# Mutating a nanobody against a DeoR family regulator

The target is a DeoR family transcriptional regulator from *Lactococcus lactis* subsp. *cremoris*.

Target sequence, possibly a single domain: MINNTDDINFRLAKNYDLKRKIAVKAAENILDGDTVMIESGSTCALLAEELAFNRKNITIITNSVFIANYIRKSDSVKVILLGGEYQNNSQVNVGPLIKKVVDEFYVDKLFIGIDGFDPVRGFRSNDLARSEAIHVMAAAAKEVVILTDASKFNQNGTVTCFSFPEISQVFTDKSINAESQKILDLKKIKVTTI

Starting nanobody, numbered sequentially: QVQLQESGGGSVQAGGSLRLSCVASGSIFDAHSVDWYRQAPGKQRELVAGIVFDDIIFYGDFVKGRFTISRDNAKNTVYLQMDSLKPEDTAVYYCAALLKGSDGRYYYYWGHGTQVTVSS

In silico complex, binder last:
């Protein structure tokens, strides 16, 4: 079987236990009754899991078909699934139709993952269409928050997802390399480590 | 209280096969997710496979098509079929599941583990 790194199931398996701890930490400030926007990615799916099963009356706005399906048995979450062009491997909707629905909302926080990090250019993605969708979603959020294991700071990505001024906070693990930590501090991005 | 029990471990030669089973004292069908982990001496615990419901399946990178996770709801059992075993697969294998506890909250429950030993 061909191993596809864009496959959400493959990505979920990588550093699974660590990603769960990061997601649980990020969930601490999300309260019953909150509305949050969660883009896609494996760490974000684990955030959605924590909210769906251990909070009450949460509304999750997402473009991820995977996340919607992943938490479908929860009785205590409302999912607003943003429509668009479906990507099979990541199981995410992308494209210009995202904007038509997301413009109806304004939320405090958008949670996203990343594929890589560049010391000059910022946070990276391997997929242009998902990067464009994230930007559309970010316009409907007060803050953009990154959830990632620290391995992503040791690699780059094909396209810029966000520059440093666009990000308010990062949740990651303690293995983040010292150079990346310094850059985030200099850019005044709050970093929470597990 | 929910309890998980693994079975099917043992010793095999390299290239051999084992099938691990995980059962719950309650219904594993009600689990949101059921996962297999392993931990070798001196190493960190790592994910082997996970199954959410009966259709979302993921594997650790080292598996490379050698293992298959499945569930049989009629038998209240989740299986890990391990083929083409290698000495580096030697570890204690744990079943874990996200299940609703007696207080109505979801917790990650763990079995006690089953030893798998693969000799060259």
């Amino acid at each position: 079987m061909i191993n596809n790194t864009d496959d959400i199931n493959f990505r979920l398996a990588k550093n699974y236990d660590l990603k769960r701890k990061i997601a649980v930490k990020a969930a601490e400030n999300i309260l019953d009754g909150d509305t949050v926007m969660i883009e896609s990615g494996s760490t974000c799916a684990l955030l959605a899991e924590e909210l769906a099963f251990n909070r009450k009356n949460i509304t999750i706005i997402t473009n991820s078909v995977f996340i919607a399906n992943y938490i479908r048995k929860s009785d205590s979450v409302k999912v607003i699934l943003l429509g668009g062009e479906y990507q099979n491997n990541s199981q995410v909707n992308v494209g210009p139709l995202i904007k038509k629905v997301v413009d109806e909302f304004y939320v405090d926080k958008l949670f996203i993952g990343i594929d890589g990090f560049d010391p000059v250019r910022g946070f990276r993605s391997n997929d242009l269409a998902r990067s464009e969708a994230i930007h559309v979603m970010a316009a409907a959020a007060k803050e953009v928050v990154i959830l990632t294991d620290a391995s992503k700071f040791n690699q780059n990505g094909t396209v810029t997802c966000f520059s440093f001024p666009e990000i308010s906070q990062v949740f990651t693990d303690k293995s983040i390399n010292a150079e990346s930590q310094k850059i985030l501090d200099l850019k005044k991005i709050k970093v929470t480590t597990i | 209280q929910v309890q998980l029990q693994e079975s099917g471990g043992g010793s095999v030669q390299a290239g051999g096969s084992l099938r691990l089973s995980c059962v719950a004292s309650g219904s594993i069908f009600d689990a949101h997710s059921v996962d297999w982990y392993r931990q070798a001496p001196g190493k960190q615990r790592e994910l082997v496979a996970g199954i959410v419901f009966d259709d979302i399946i993921f594997y650790g990178d080292f598996v490379k098509g050698r293992f298959t996770i499945s569930r049989d709801n009629a038998k209240n059992t989740v299986y890990l079929q391990m083929d083409s075993l290698k000495p580096e697969d030697t570890a204690v294998y744990y079943c874990a599941a996200l299940l609703k506890g007696s207080d109505g909250r979801y917790y990650y429950y763990w079995g006690h583990g089953t030893q798998v030993t693969v000799s060259s």

Every structure and effect on binding described here comes from computation, not experiment.

## 1. Y108R

Binder Tyr108, in CDR3, rests against target Arg20. The Y108R mutant is predicted to lose affinity, so the starting nanobody remains the template, our best design so far. Arg108 forms a salt bridge with target Glu49 but also lies beside positively charged Arg20. In this arrangement, repulsion may outweigh attraction.

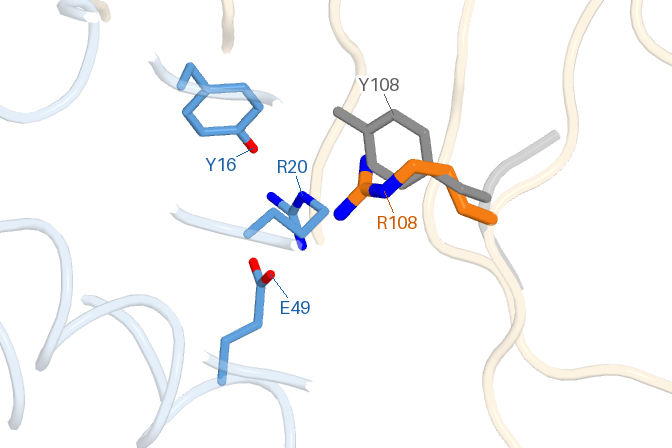
Y108R, with the old side chain gray, the new one orange, and target Tyr16, Arg20 and Glu49 blue. Throughout, dashed lines are the polar contacts of just the one model drawn; a bond that most other predictions lack is treated as absent in the text.

## 2. S33N+Y108Q

Binder Ser33, in CDR1, grazes target Tyr16, Arg20 and Glu49, while binder Tyr108 leans on Arg20. The computed verdict is roughly neutral for binding, and the template stays. Asn33 hydrogen-bonds to Tyr16, but Gln108 hardly reaches Arg20, so a gain may cancel a loss.

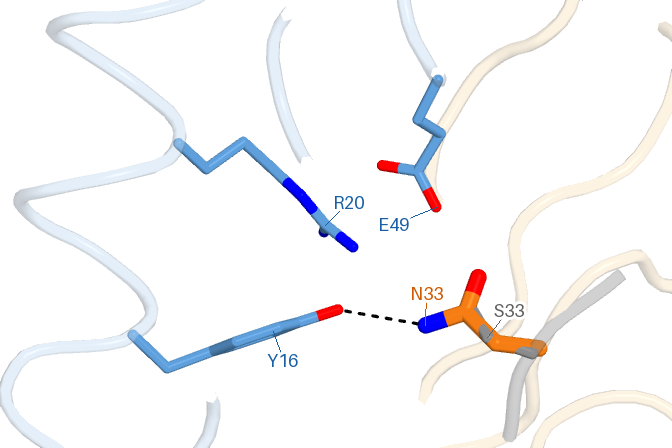
S33N with target Tyr16, Arg20 and Glu49.

## 3. V52I+D55Y

In the binder's CDR2, Val52 contacts target Tyr70 and Asp55 forms a salt bridge with target Arg72. The model indicates impaired binding. Ile52 retains its contact, while Tyr55 meets target Asn69, Arg72 and Lys73 and hydrogen-bonds to the Asn69 backbone. Either the lost charge pair or the added bulk could be responsible.

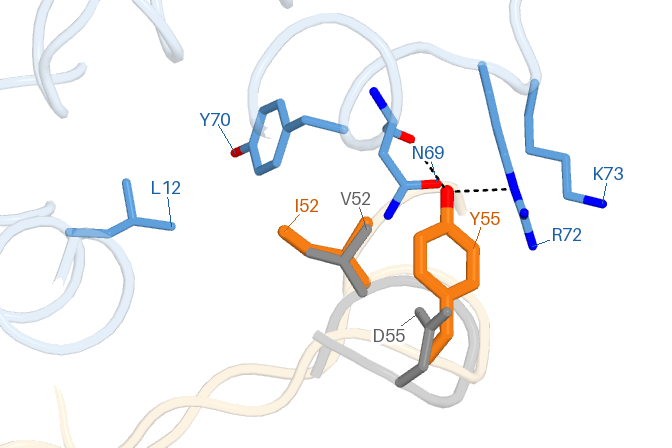
V52I+D55Y with target Asn69, Tyr70, Arg72 and Lys73.

## 4. Y106D

Binder Tyr106, in CDR3, lies against target Phe53, and its backbone hydrogen-bonds to target Asn54. Built from the template, Y106D is predicted to be the far weaker binder. No reliable bound structure emerges. A short, charged side chain is probably a poor partner for the phenylalanine ring.

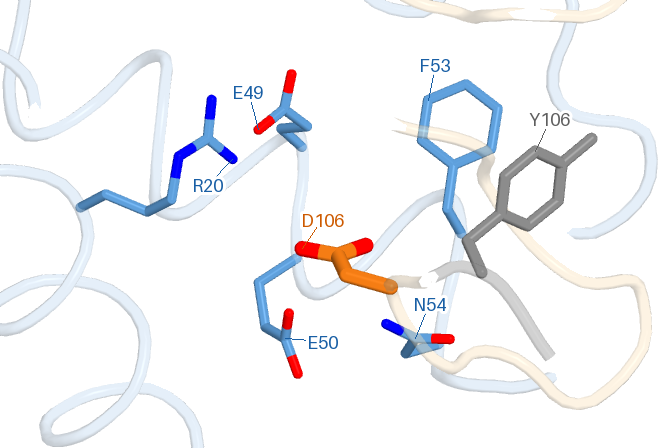
Y106D overlaid on the template's pose, with target Glu49, Glu50, Phe53 and Asn54.

## 5. I57K

Binder Ile57, in CDR2, only brushes target Asn9. The mutant is expected to gain affinity, and it becomes the template. Lys57 is just as peripheral, while binder Arg45 loses both a salt bridge to target Asp17 and an unfavorable approach to target Lys21. These contacts do not explain the gain.

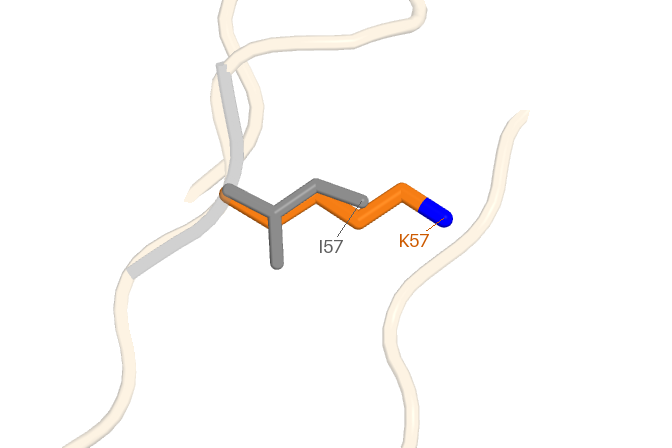
I57K, with no target residue close enough to draw.

## 6. Y106E

Glutamate now replaces the binder tyrosine that meets target Phe53 and Asn54. The predicted verdict is strongly destabilizing for binding. The model cannot place this mutant with confidence, suggesting that a longer acidic side chain still cannot stand in for the ring.

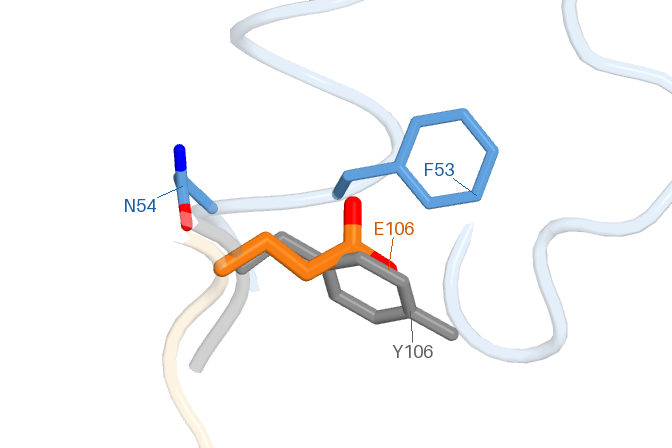
Y106E with target Phe53 and Asn54.

## 7. V52L

Binder Val52 sits against target Tyr70, and leucine would extend its reach. The model reports severely impaired binding, with no dependable pose. Both residues are hydrophobic, so size or branching is the likely problem.

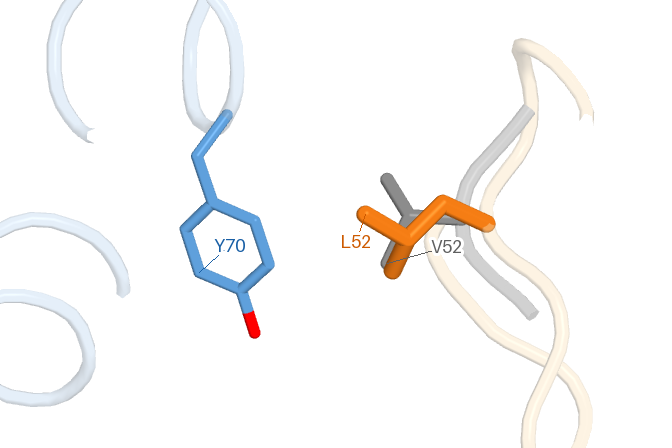
V52L with target Tyr70.

## 8. F53V

The binder's own Phe53, in CDR2, touches target Tyr70, Arg72 and Lys73. Compared with the template, F53V is modelled as a much weaker binder. Val53 makes no lasting contact, and the nanobody docks differently. Valine probably cannot span the surface that the broad ring covers.

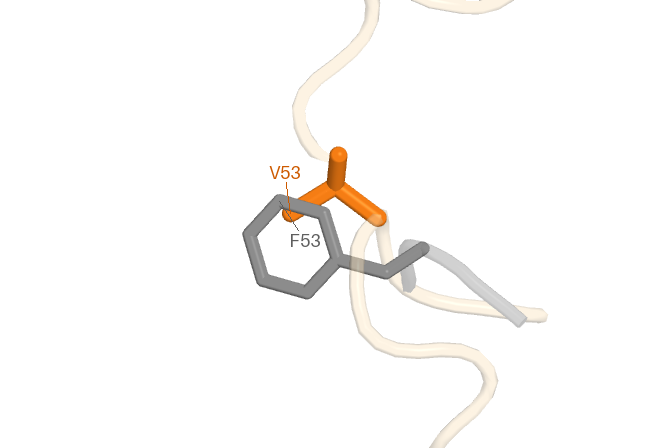
F53V with the template overlaid on the mutant's pose and no target residue close enough to draw.

## 9. V52I+Y106Q

Binder Val52 and Tyr106 contact target Tyr70 and Phe53, respectively. This mutant is predicted to lose a great deal of affinity, and its placement is uncertain. Ring loss at 106 and crowding at 52 are both plausible causes, but their effects cannot be separated here.

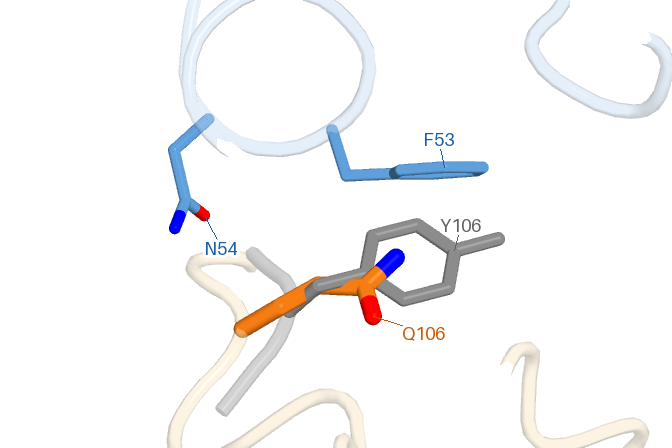
Y106Q with target Phe53 and Asn54.

## 10. I56V

Binder Ile56, in CDR2, nestles against target Phe66 and Tyr70. The calculation judges I56V destabilizing for binding. Val56 keeps Phe66 but loses Tyr70, suggesting that isoleucine's extra carbon supplies useful packing. Binder Arg45 regains its salt bridge to target Asp17 without rescuing the mutant.

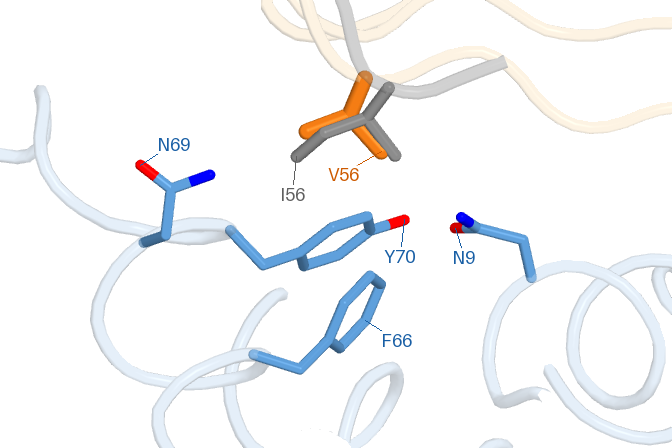
I56V with target Asn9, Phe66, Asn69 and Tyr70.

## 11. Y59R+Y106R

Binder Tyr59, in CDR2, skims target Ala13, while binder Tyr106 engages target Phe53 and Asn54. The model points to impaired binding, although both arginines preserve those contacts. Arginine's long side chain may partly imitate tyrosine against Phe53, but the contacts leave the loss unexplained.

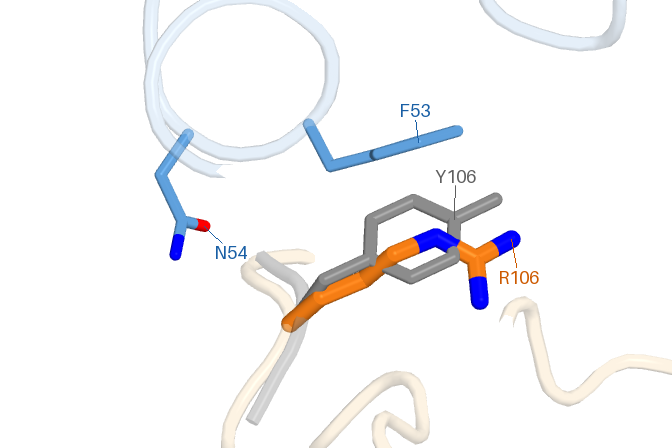
Y106R with target Phe53 and Asn54.

## 12. V52Y+F58L

In CDR2, binder Val52 meets target Tyr70, and binder Phe58 covers target Leu12, Ala13 and Tyr16. The resulting mutant is predicted to bind far more weakly than the template. Without a trustworthy pose, we can only suspect excess bulk at 52, reduced packing at 58, or both.

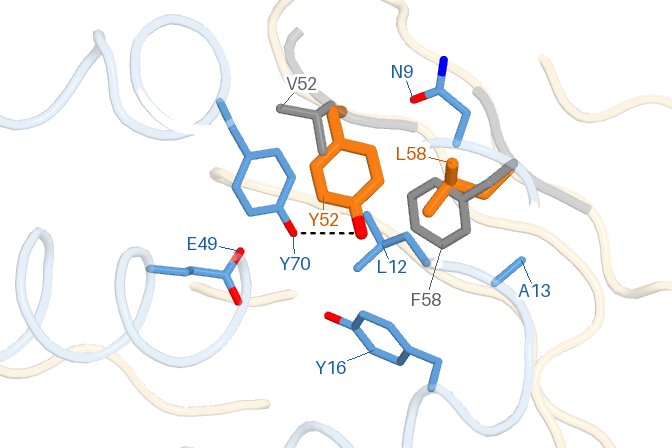
V52Y+F58L with target Leu12, Ala13, Tyr16 and Tyr70.

## 13. L98F

Binder Leu98, in CDR3, touches target Glu49. L98F is predicted to gain affinity and joins I57K in the template. Phe98 keeps that contact and also reaches target Phe53, so added aromatic packing probably helps. The salt bridge from binder Arg45 to target Asp17 returns too.

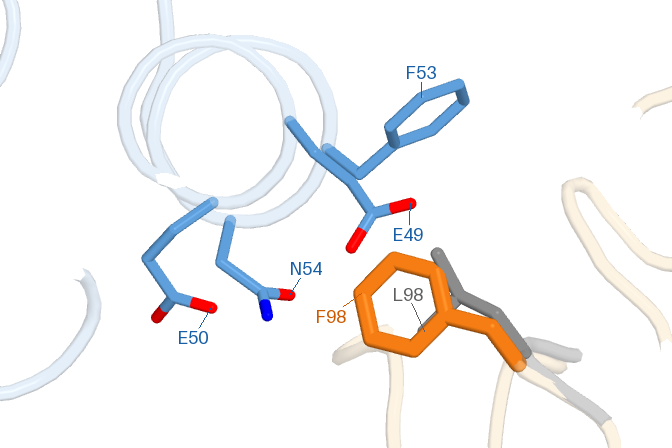
L98F with target Glu49, Glu50, Phe53 and Asn54.

## 14. S33D+Y108R

In the current template, Ser33 lightly touches target Tyr16 and Glu49, while binder Tyr108 hydrogen-bonds to both and rests on target Arg20. The computed verdict is stabilizing for binding, and both mutations enter the template.

The nanobody shifts. Asp33 hydrogen-bonds to target Tyr70 despite lying near negatively charged Glu49. Arg108 lies against Tyr16 and forms a salt bridge with target Asp17. Binder Asp35 leaves Tyr16, while framework residues Tyr37 and Leu47 gain contacts. The shift may spare Arg108 the repulsion seen in the first mutant, but neither mutation can take sole credit.

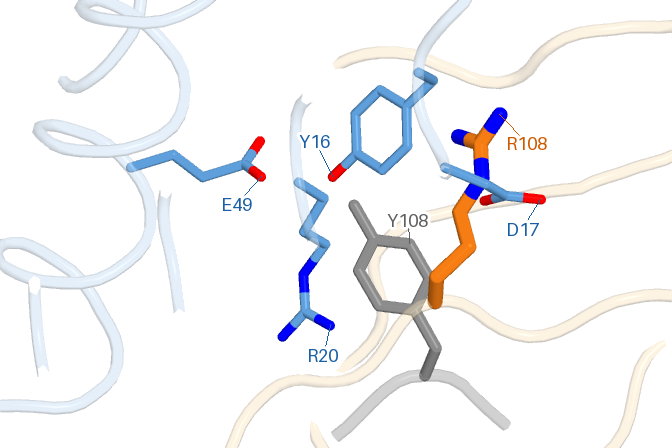
Y108R with target Tyr16, Asp17, Arg20 and Glu49.

## 15. R105K

Binder Arg105, in CDR3, pairs with target Glu50 and hydrogen-bonds to the backbone of target Asn54, though it sits near target Arg55. The model returns impaired binding. Lys105 only grazes Asn54, and the pose shifts. Charge alone seems insufficient, perhaps because arginine's branched tip can hold both partners.

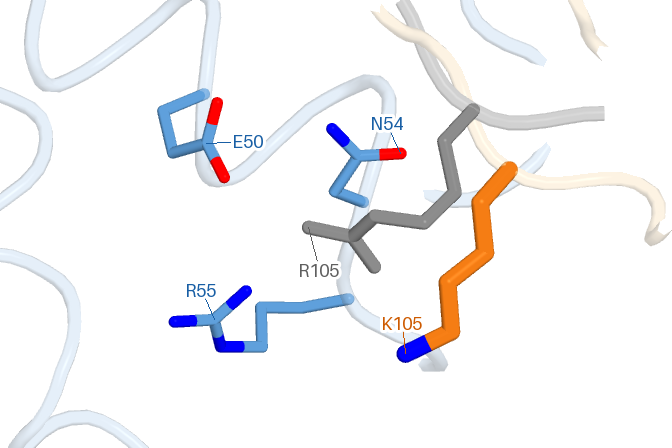
R105K with target Glu50, Asn54 and Arg55.

## 16. F58S

Binder Phe58 now lies across target Asn9, Phe10 and Ala13. Made from this template, F58S is expected to be a far weaker binder. Ser58 retains only Asn9, and binder Tyr59 and Asp61 lose their hydrogen bonds to target Asn4. The ring probably anchors this edge of the interface.

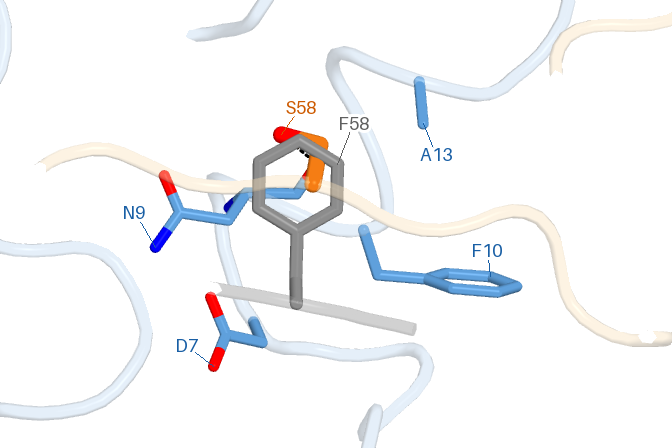
F58S with target Asp7, Asn9, Phe10 and Ala13.

## 17. F53N+K100E

Binder Phe53 contacts target Tyr70, Arg72 and Lys73, whereas Lys100, in CDR3, has no consistent target partner. The mutant is predicted to lose affinity sharply. Asn53 keeps Arg72 and hydrogen-bonds to the backbone of target Asn69, but the pose shifts and binder His32 loses target Glu49 and Tyr70. Ring loss is a likely cause, as with F53V, although K100E may contribute.

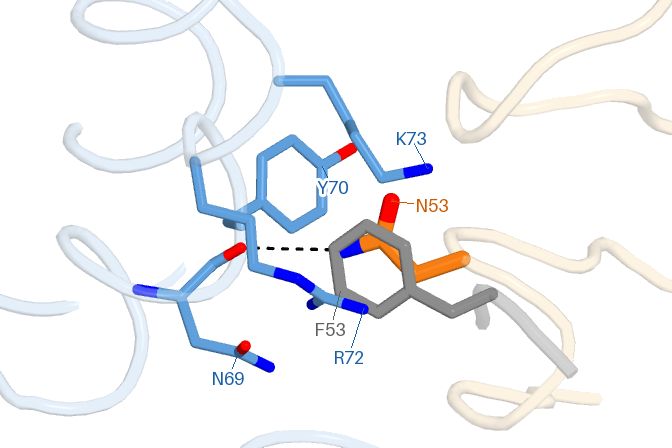
F53N with target Asn69, Tyr70, Arg72 and Lys73.

## What this target wants from a binder

The best design is S33D+I57K+L98F+Y108R, predicted to bind far better than the starting nanobody, with a confidently modelled interface.

Final sequence: QVQLQESGGGSVQAGGSLRLSCVASGSIFDAHDVDWYRQAPGKQRELVAGIVFDDIKFYGDFVKGRFTISRDNAKNTVYLQMDSLKPEDTAVYYCAAFLKGSDGRYYRYWGHGTQVTVSS

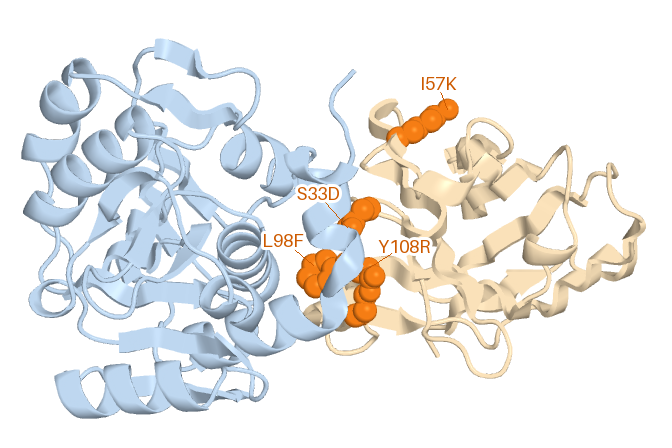
The final complex, with the target pale blue, the binder pale orange and the mutated side chains as orange spheres.

The predictions favor aromatic side chains at the main packing sites. Binder Phe53 covers target Tyr70, Arg72 and Lys73, and binder Phe58 lies on the target helix bearing Asn9, Phe10 and Ala13. Binder Phe98 and Tyr106 both meet target Phe53. In CDR2, valine is preferred at 52 and isoleucine at 56, although both were tested only before the template's pose shifted.

Charged residues appear to help when their geometry fits. The model favors binder Arg105 facing target Glu50 and Asn54, and binder Arg108 facing target Asp17 in a design that also carries Asp33. It prefers lysine at binder position 57 for no evident structural reason.

The predictions argue against replacing the binder's rings at 53 and 58 with small side chains, putting an acid at 106, enlarging Val52 or exchanging Arg105 for lysine. They also advise caution with a positive charge beside target Arg20, even when it brings a new salt bridge.